# Mutating an antibody against a poxvirus IL-18 binding protein

The target is the IL-18 binding protein of Cervidpoxvirus: MIKGILIFSIIYFTAVYGKNDCVKKRDLVIHVPTKQTEETILECRGTTYFKQYGYVYWIIGDNMLVNQADKNHYSENLQIPTKKTDCYNLPEAYLTLKNITEEMKHTKISCVLVDLKTPLKETIILQNIWDCFNTSSYSLP

The starting binder is an antibody Fv, numbered sequentially along each chain: VH: DVQLKQSGSSLVQPSQSLSVTCTVSGFSLTNYLMHWVRQSPGKGLEWLGVIVSEEDKLYNAAFISRLSITKDNSKSQVFFKMNSLQARDTAIYYCARGKPPRPQLDGMDYWGQGTSVTVSS VL: DIQVTQTPSSLSASLGGKVTITCKTSQDILNFLAWYQHKPGKGPRLLIHYASILQPGIPSRFSGSGSGRDYSFSISNLEPEDIATYYCLQQVGPRTFGGGTKLEIK

Modelled complex:
């Protein structure tokens, strides 16, 4: 490389790849498997623009933390350290459901994203989710 | 042993600035939230702001125009600056450590000794 | 911004008795509520986090409960060292302390 071209390319490269204007995005998504299994794993995926602070966690019912819940039925695994991009911190938490009862299928299950702003909360009821999948399998007039 | 040691008390004239240094030991500053709180005779405890990193801060809206919180992880120090002090800003100012980011360990668990600040007329 | 109403502002109670302090918030704070003890000349002391979880080393005569927008804090079997001002703190977004409750033991 010619020395003048390299200097120009470095300056131009810095100007192009300098400070990125990241969109201030916060998001929270729960992924539920389409079928119940013996060990059903729910995924919670958060997105926050607070790069050094943000986590997600699961709630059973109204406010019960997973470590306060019946360990025969519920366990939680957190992705630590959280995944990060140039713009975002992407925390993940996994909820394992074992020996799923009818009561469990009708119990609220929520995931919460915590960062420096007001938390985001998504809530599901398994029966409602699985009824949707089963309805699409048996769609009739 | 976790300790938060603050710079000493000060007497400040109206319209001048307050600077307080919080020096920590017994833990890595990099991994923790650091809060500032003040206690005034008329208002009790009042939360002022929090820093995780230079990019991740949150200030009480009432103070955002005159408050600056910074830190130096390598020196284990957090720096508090507040401009344009008036008599109503007379208070004891505290730094406090926030618990690591997980639900069962929330709260400000260790506090500095406090810095008494008097704003004279 | 979340408003916090702490009641009562002061209490007087007998040794061995029980007191209850309440905090109400303007919106659901998802149990992100802590209780602090503050004595003159010392920094505040964290007693309870996540509305009901007792800090290590805090006696079990301290307790917390509540959810949503309504939270309570109780001290049973009151002892002389419990003379202090007590504060709740909501920890959703910008933090907000309650107005405090000054406890005296007669």
């Amino acid at each position: 490389m010619i020395k003048g071209i390299l200097i120009f390319s470095i300056i131009y490269f810095t100007a192009v790849y300098g400070k990125n204007d990241c969109v201030k995005k916060r998001d929270l998504v729960i992924h539920v498997p389409t079928k119940q299994t013996e060990e059903t794993i729910l995924e919670c995926r958060g997105t926050t623009y607070f790069k050094q602070y943000g986590y997600v966690y699961w709630i059973i019912g109204d406010n019960m933390l997973v470590n306060q819940a019946d360990k025969n039925h519920y366990s939680e695994n957190l992705q630590i350290p959280t995944k990060k991009t140039d713009c975002y911190n992407l925390p993940e938490a996994y909820l394992t459901l074992k020996n799923i009862t009818e009561e469990m299928k009708h119990t609220k299950i929520s995931c919460v994203l915590v960062d420096l702003k007001t938390p985001l909360k998504e809530t599901i009821i398994l029966q409602n989710i699985w009824d949707c999948f089963n309805t699409s399998s048996y769609s009739l007039p | 042993d976790v300790q938060l040691k603050q710079s000493g008390s000060s007497l400040v004239q109206p319209s001048q600035s307050l600077s307080v240094t919080c020096t920590v030991s017994g833990f890595s500053l990099t991994n923790y939230l650091m809060h500032w709180v003040r206690q005034s005779p008329g208002k009790g405890l009042e939360w002022l702001g929090v820093i995780v990193s230079e990019e991740d801060k949150l200030y009480n809206a009432a103070f955002i125009s005159r408050l600056s919180i910074t830190k130096d992880n390598s020196k284990s120090q957090v720096f508090f600056k507040m401009n344009s002090l008036q008599a109503r800003d007379t208070a004891i100012y505290y730094c406090a450590r926030g618990k690591p980011p997980r639900p069962q360990l929330d709260g400000m668990d260790y506090w500095g000794q406090g810095t008494s600040v008097t704003v004279s007329s | 911004d979340i408003q916090v109403t702490q009641t009562p502002s002061s209490l007087s109670a007998s040794l061995g008795g029980k007191v209850t302090i309440t905090c109400k918030t303007s919106q659901d704070i998802l149990n992100f509520l802590a209780w602090y003890q503050h004595k003159p000349g010392k920094g505040p002391r964290l007693l309870i986090h996540y509305a009901s979880i007792l800090q290590p080393g805090i006696p079990s005569r301290f307790s917390g409960s509540g959810s949503g927008r309504d939270y309570s804090f109780s001290i049973s079997n009151l002892e002389p060292e419990d003379i202090a001002t007590y504060y709740c703190l909501q920890q959703v977004g910008p933090r907000t302390f309650g107005g405090g409750t000054k406890l005296e033991i007669k």

The site centers on target tyrosines Y53, Y55 and Y57, with nonpolar L65, V114, L116 and P119 nearby. Heavy-chain CDR-H2 meets the target's F50–Y53 loop, CDR-H3 lies across the tyrosines, and the light chain reaches Y57, N63, L65, V114, T118 and P119.

Every structure and binding outcome here is computed, and nothing was measured. Each mutant is compared with the reference, the best design up to that point.

## Heavy-chain P103N and light-chain I53Y

The modelled interaction gets weaker. In CDR-H3, P103 rests against target Y55, Y57 and L65, and asparagine trades all three for a hydrogen bond to target E76. Light-chain Y53 leans more firmly on target L65 and Q68, but probably cannot repay the lost nonpolar contact.

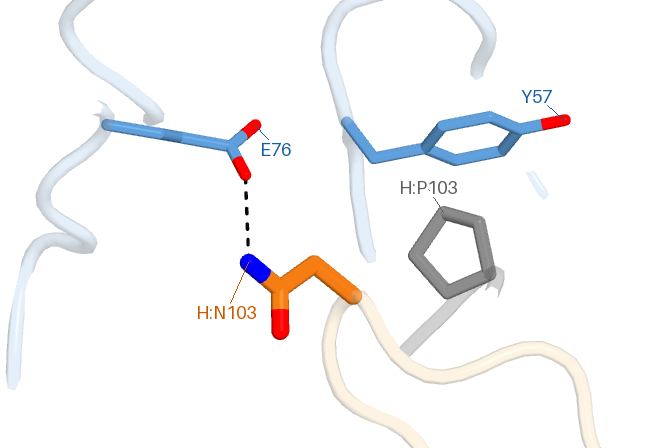
Heavy-chain P103N near target Y57 and E76, with the old binder laid onto the new pose (old side chain gray, new orange, target blue). In every panel, a dashed line is a polar contact in that particular model; the text follows the consensus of the predictions, so the two can differ.

## Heavy-chain P101G and light-chain I53M

Predicted affinity is higher, and this mutant becomes the reference. The contacts do not explain why: heavy-chain G101 only grazes target Y53 and Y55, which proline pressed against, and light-chain position 53 stays peripheral. Glycine may let CDR-H3 relax, but neither mutation is tested alone.

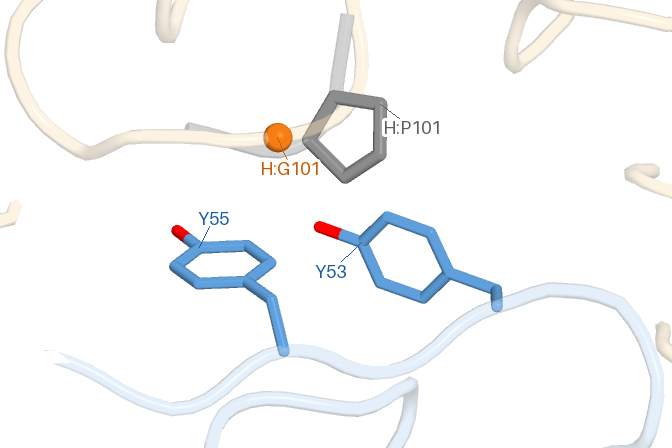
Heavy-chain P101G beside target Y53 and Y55.

## Heavy-chain K57Y and light-chain Y50V

This pair is predicted to weaken binding. Light-chain Y50 in CDR-L2 covers target L65, which the shorter valine no longer holds, and heavy-chain P103 loses target Y55. Heavy-chain position 57 remains marginal, so the missing light-chain ring is the likelier cause.

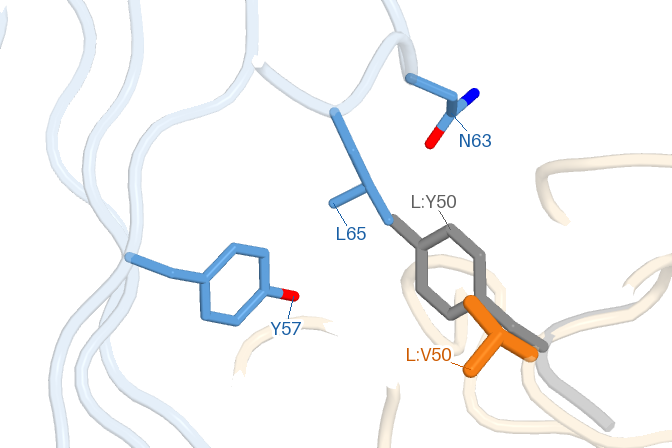
Light-chain Y50V with target Y57, N63 and L65.

## Heavy-chain D106N and light-chain N31D

These mutations are predicted to be neutral. Neither residue at heavy-chain 106 makes a lasting target contact, and light-chain D31 loosens the hold on target N63. That contact seems to matter little.

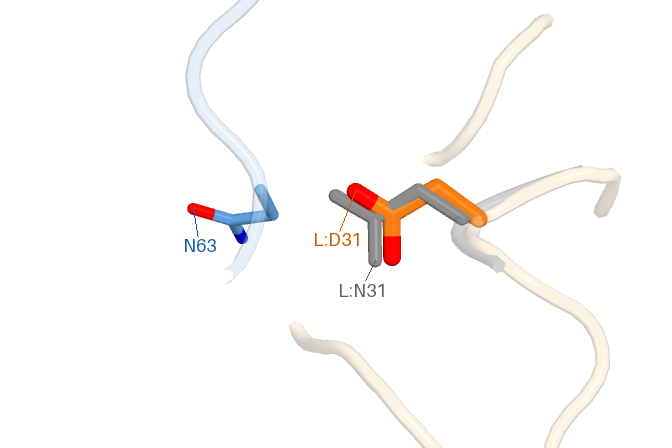
Light-chain N31D next to target N63.

## Heavy-chain R102E and P103V

Predicted affinity is about the same. Heavy-chain R102 gives up a salt bridge to target E76 and a contact with L78, suggesting that both are dispensable. Valine, compact and nonpolar like proline, preserves the contacts with target Y55, Y57 and L65 that asparagine lost.

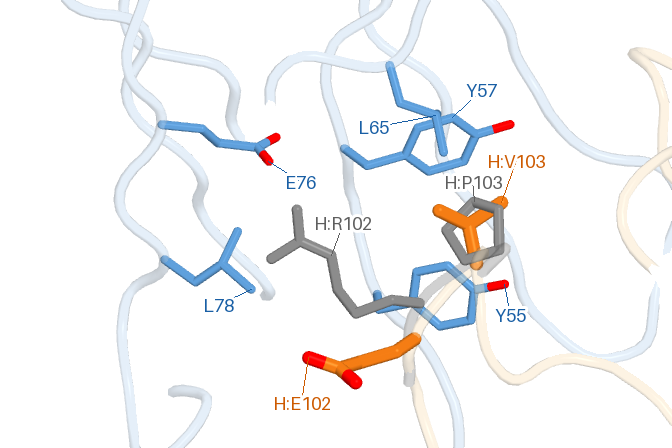
Heavy-chain R102E and P103V among target Y55, Y57, L65, E76 and L78.

## Heavy-chain D56I and G101R

The modelled interaction gets much weaker. In CDR-H2, D56 hydrogen-bonds to the backbone of target K51 and Q52. Isoleucine touches the same loop but cannot form those bonds. Heavy-chain R101 adds bulk with only glancing contact, and contacts with target L116 and T118 are lost elsewhere, so either mutation may contribute.

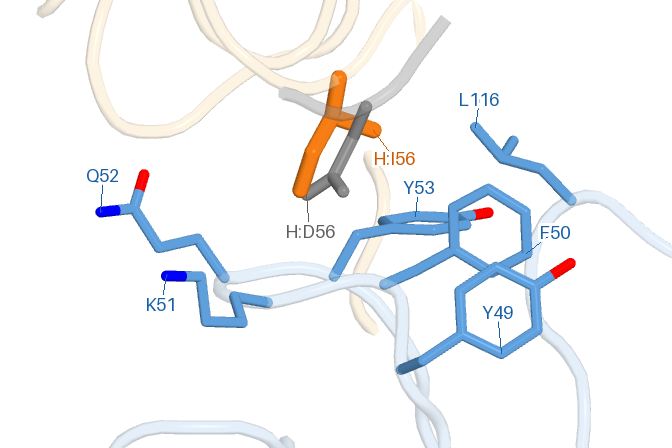
Heavy-chain D56I beside target Y49–Y53 and L116.

## Heavy-chain D56E and light-chain M53L

Predicted binding is essentially unchanged. Glutamate keeps the carboxylate and its bonds to the target K51 and Q52 backbone, adding another at Y53. This supports the idea that the loop wants a hydrogen-bond acceptor. Light-chain L53, like methionine, merely brushes target L65 and Q68.

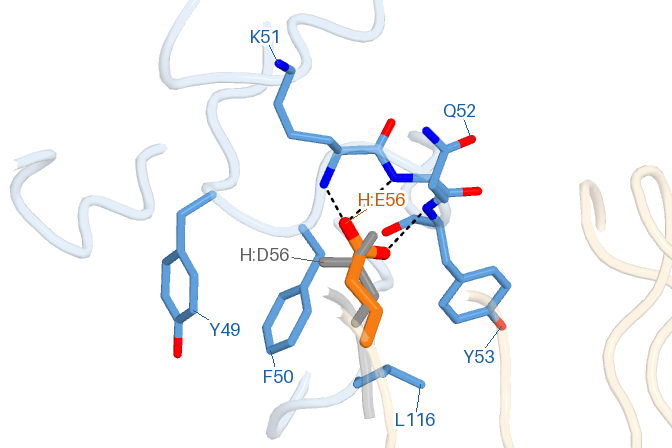
Heavy-chain D56E beside target Y49–Y53 and L116.

## Light-chain M53L and V92T

The predicted effect is neutral. In CDR-L3, threonine has roughly valine's shape and keeps target P119 while releasing T118. Light-chain position 53 stays at the edge, and light-chain Y50 gains a bond to the target N63 backbone without evident benefit.

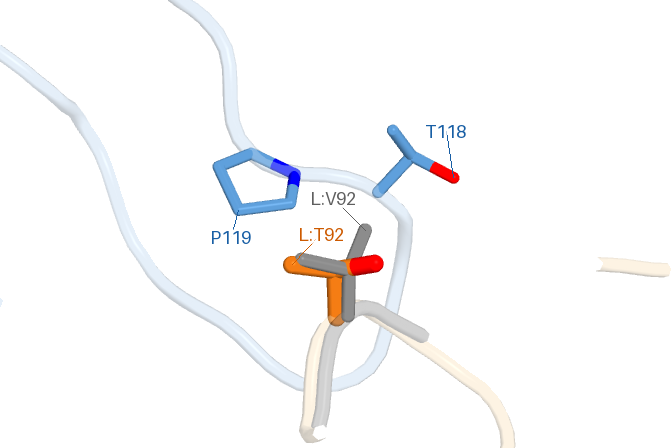
Light-chain V92T with target T118 and P119.

## Heavy-chain L33F and S53K

Together these are predicted to be deleterious. Heavy-chain F33 in CDR-H1 still meets target Y53, but heavy-chain K53 largely loses the serine's contact with target Q52. Heavy-chain V52 also parts from both target residues, suggesting that the larger side chains disturb a close fit.

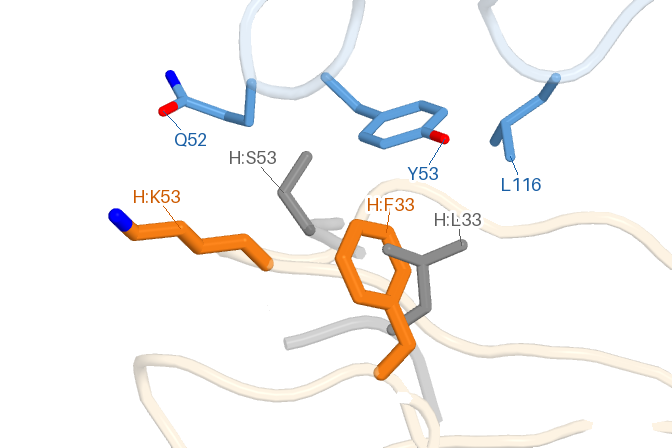
Heavy-chain L33F and S53K around target Q52, Y53 and L116.

## Heavy-chain K57N and light-chain F32Y

Predicted affinity is lower. Light-chain Y32 in CDR-L1 keeps target Y57 and V114, adds P119 and hydrogen-bonds to Y57, while heavy-chain position 57 remains marginal. These contacts do not account for the decline, though burying a hydroxyl beside nonpolar residues could carry a cost.

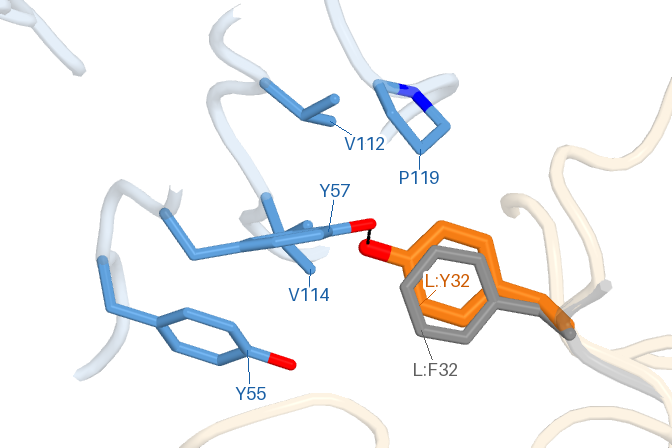
Light-chain F32Y among target Y55, Y57, V112, V114 and P119.

## Heavy-chain R102G and light-chain V92T

The modelled interaction gets stronger, and both mutations enter the reference. The salt bridge to target E76 disappears, but heavy-chain Q104 now meets target L65 and hydrogen-bonds to N67. Light-chain T92 again keeps P119 and releases T118. Since V92T was neutral in its earlier pairing, a more flexible CDR-H3 is a plausible but unproven explanation.

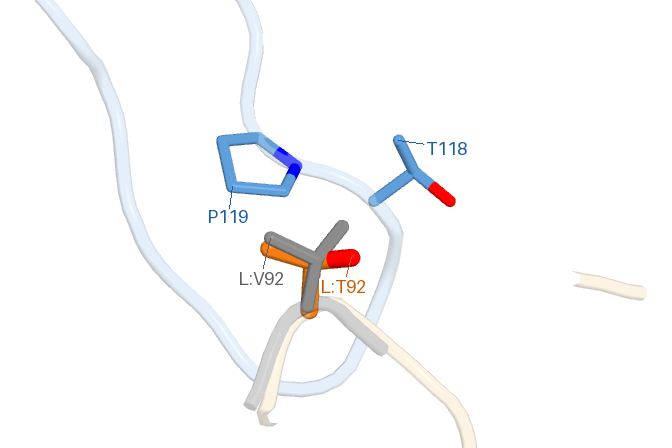
Light-chain V92T beside target T118 and P119.

## Heavy-chain P100G and light-chain Q91E

This pair is predicted to strengthen binding and is carried forward. Heavy-chain G100 only skims target Y53, and light-chain E91 makes no consistent target contact. The gains lie elsewhere: the backbones of heavy-chain G101 and G102 hydrogen-bond to target Y53 and Y55, respectively, and heavy-chain L58 meets L116. Three consecutive glycines may let the loop settle against the tyrosines, although Q91E could also contribute.

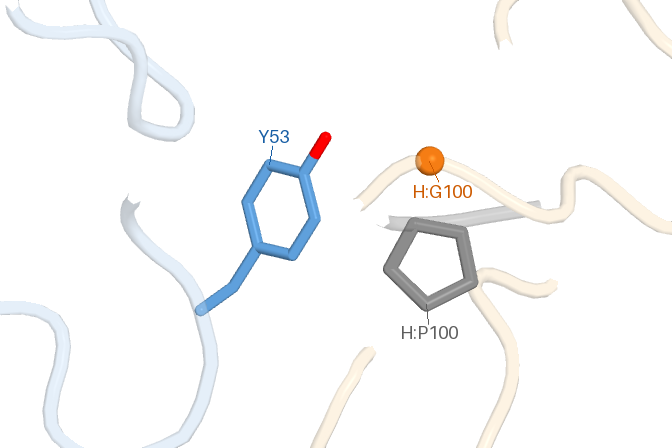
Heavy-chain P100G near target Y53.

## Light-chain Y50I and G93L

Predicted affinity is far lower. Light-chain I50 retains target L65, and light-chain L93 in CDR-L3 gains contacts with target L116–T118. Heavy-chain D106 also bonds to target Y53 and Y55. However, heavy-chain G101 loses its bond to Y53 and light-chain L30 leaves P119, so the new contacts may reflect a shifted, poorer fit.

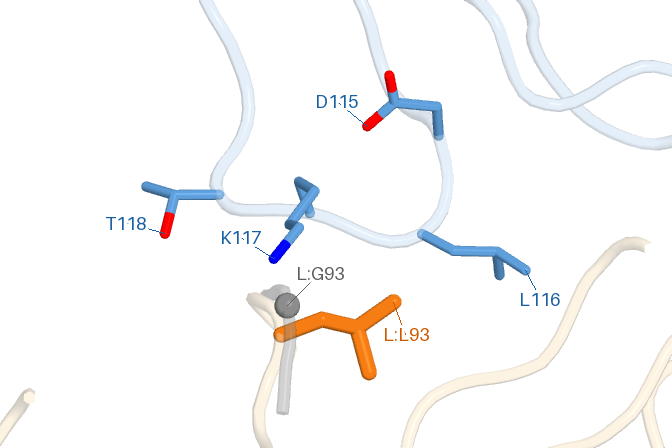
Light-chain G93L against target D115, L116, K117 and T118.

## Heavy-chain D56S and G102W

The modelled interaction gets weaker. Serine is apparently too short to keep the bonds to the target K51 and Q52 backbone. Tryptophan lies against target Y55, Y57 and L78, but the backbone bonds from heavy-chain 101 and 102 vanish, and P103 loses target Y55 and Y57. Both mutations plausibly hurt.

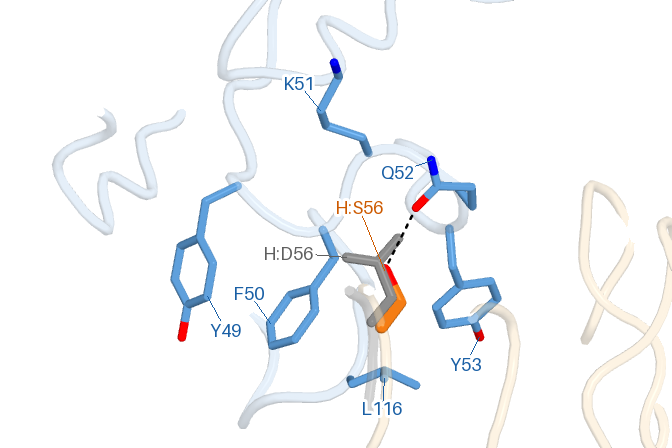
Heavy-chain D56S beside target Y49–Y53 and L116.

## Heavy-chain S53P and light-chain L30R

These are predicted to be strongly deleterious, and the complex cannot be placed reliably enough to read its contacts. In the reference, heavy-chain S53 touches target Q52, and light-chain L30 lies against V112 and P119. Proline might distort CDR-H2, and arginine would bring charge to a nonpolar patch.

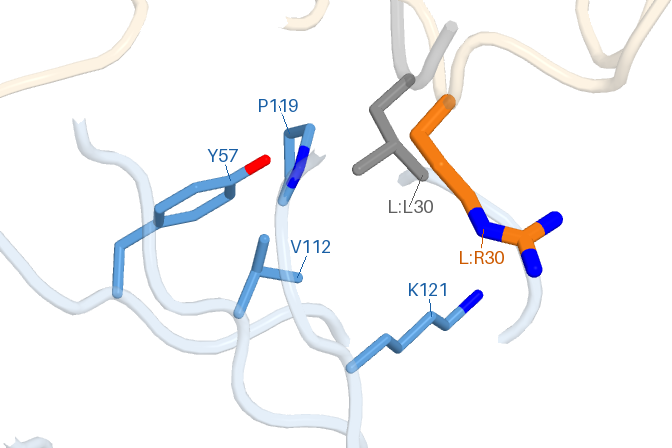
Light-chain L30R with target Y57, V112, P119 and K121.

## Heavy-chain G102L and light-chain G93H

Predicted binding weakens. Light-chain H93 reaches target K117 and bonds through its backbone to T118, but heavy-chain L102 makes only faint contact. CDR-H3 loses its hydrogen bonds to target Y53, Y55 and N67. Replacing either glycine may unseat the loop, in line with the earlier mutants at these positions.

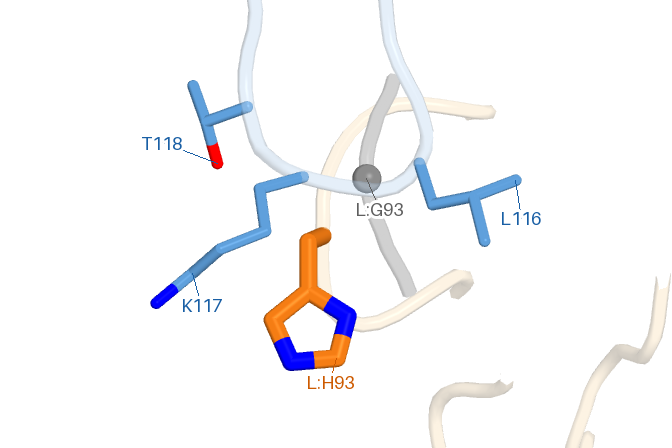
Light-chain G93H beside target L116, K117 and T118.

## The final design and what the target wants

The best design carries heavy-chain P100G, P101G and R102G with light-chain I53M, Q91E and V92T. Its predicted affinity is far higher than at the start, and its interface is modelled with confidence.

Its sequence is: VH: DVQLKQSGSSLVQPSQSLSVTCTVSGFSLTNYLMHWVRQSPGKGLEWLGVIVSEEDKLYNAAFISRLSITKDNSKSQVFFKMNSLQARDTAIYYCARGKGGGPQLDGMDYWGQGTSVTVSS VL: DIQVTQTPSSLSASLGGKVTITCKTSQDILNFLAWYQHKPGKGPRLLIHYASMLQPGIPSRFSGSGSGRDYSFSISNLEPEDIATYYCLQETGPRTFGGGTKLEIK

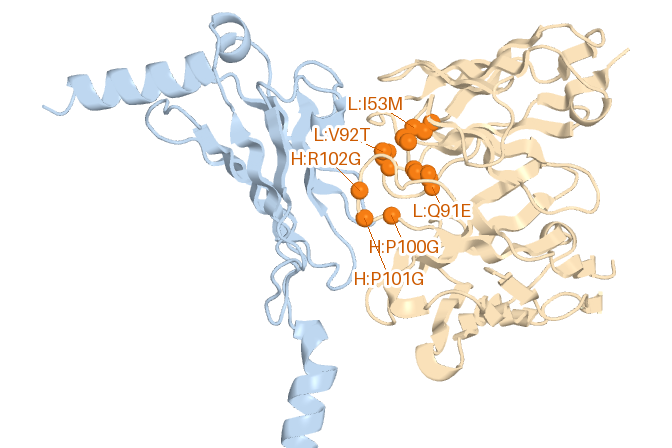
The final complex, target pale blue and binder pale orange, with side chains that differ from the start as orange spheres.

Because mutations came in pairs, preferences at single positions are inferences. In the heavy chain, the predictions favor glycines at 100–102, whose backbone can approach target Y53 and Y55. They favor compact, nonpolar proline or valine at 103, against target Y55, Y57 and L65, with Q104 reaching N67. Position 56 suits aspartate or glutamate, which bond to the target's K51–Q52 backbone, while L33, V52 and S53 fit closely around target Q52 and Y53.

In the light chain, the predictions favor keeping L30 and F32 over the target's Y57, V112, V114 and P119 patch, Y50 over L65, and glycine at 93. Position 92 accepts valine or threonine, and 53 accepts methionine or leucine.

They disfavor bulk in place of these glycines, loss of the heavy-chain 56 carboxylate, and polar groups at the nonpolar contacts of heavy-chain 103 and light-chain 30 and 32. Extra contacts tend not to help when they displace those already holding the interface together.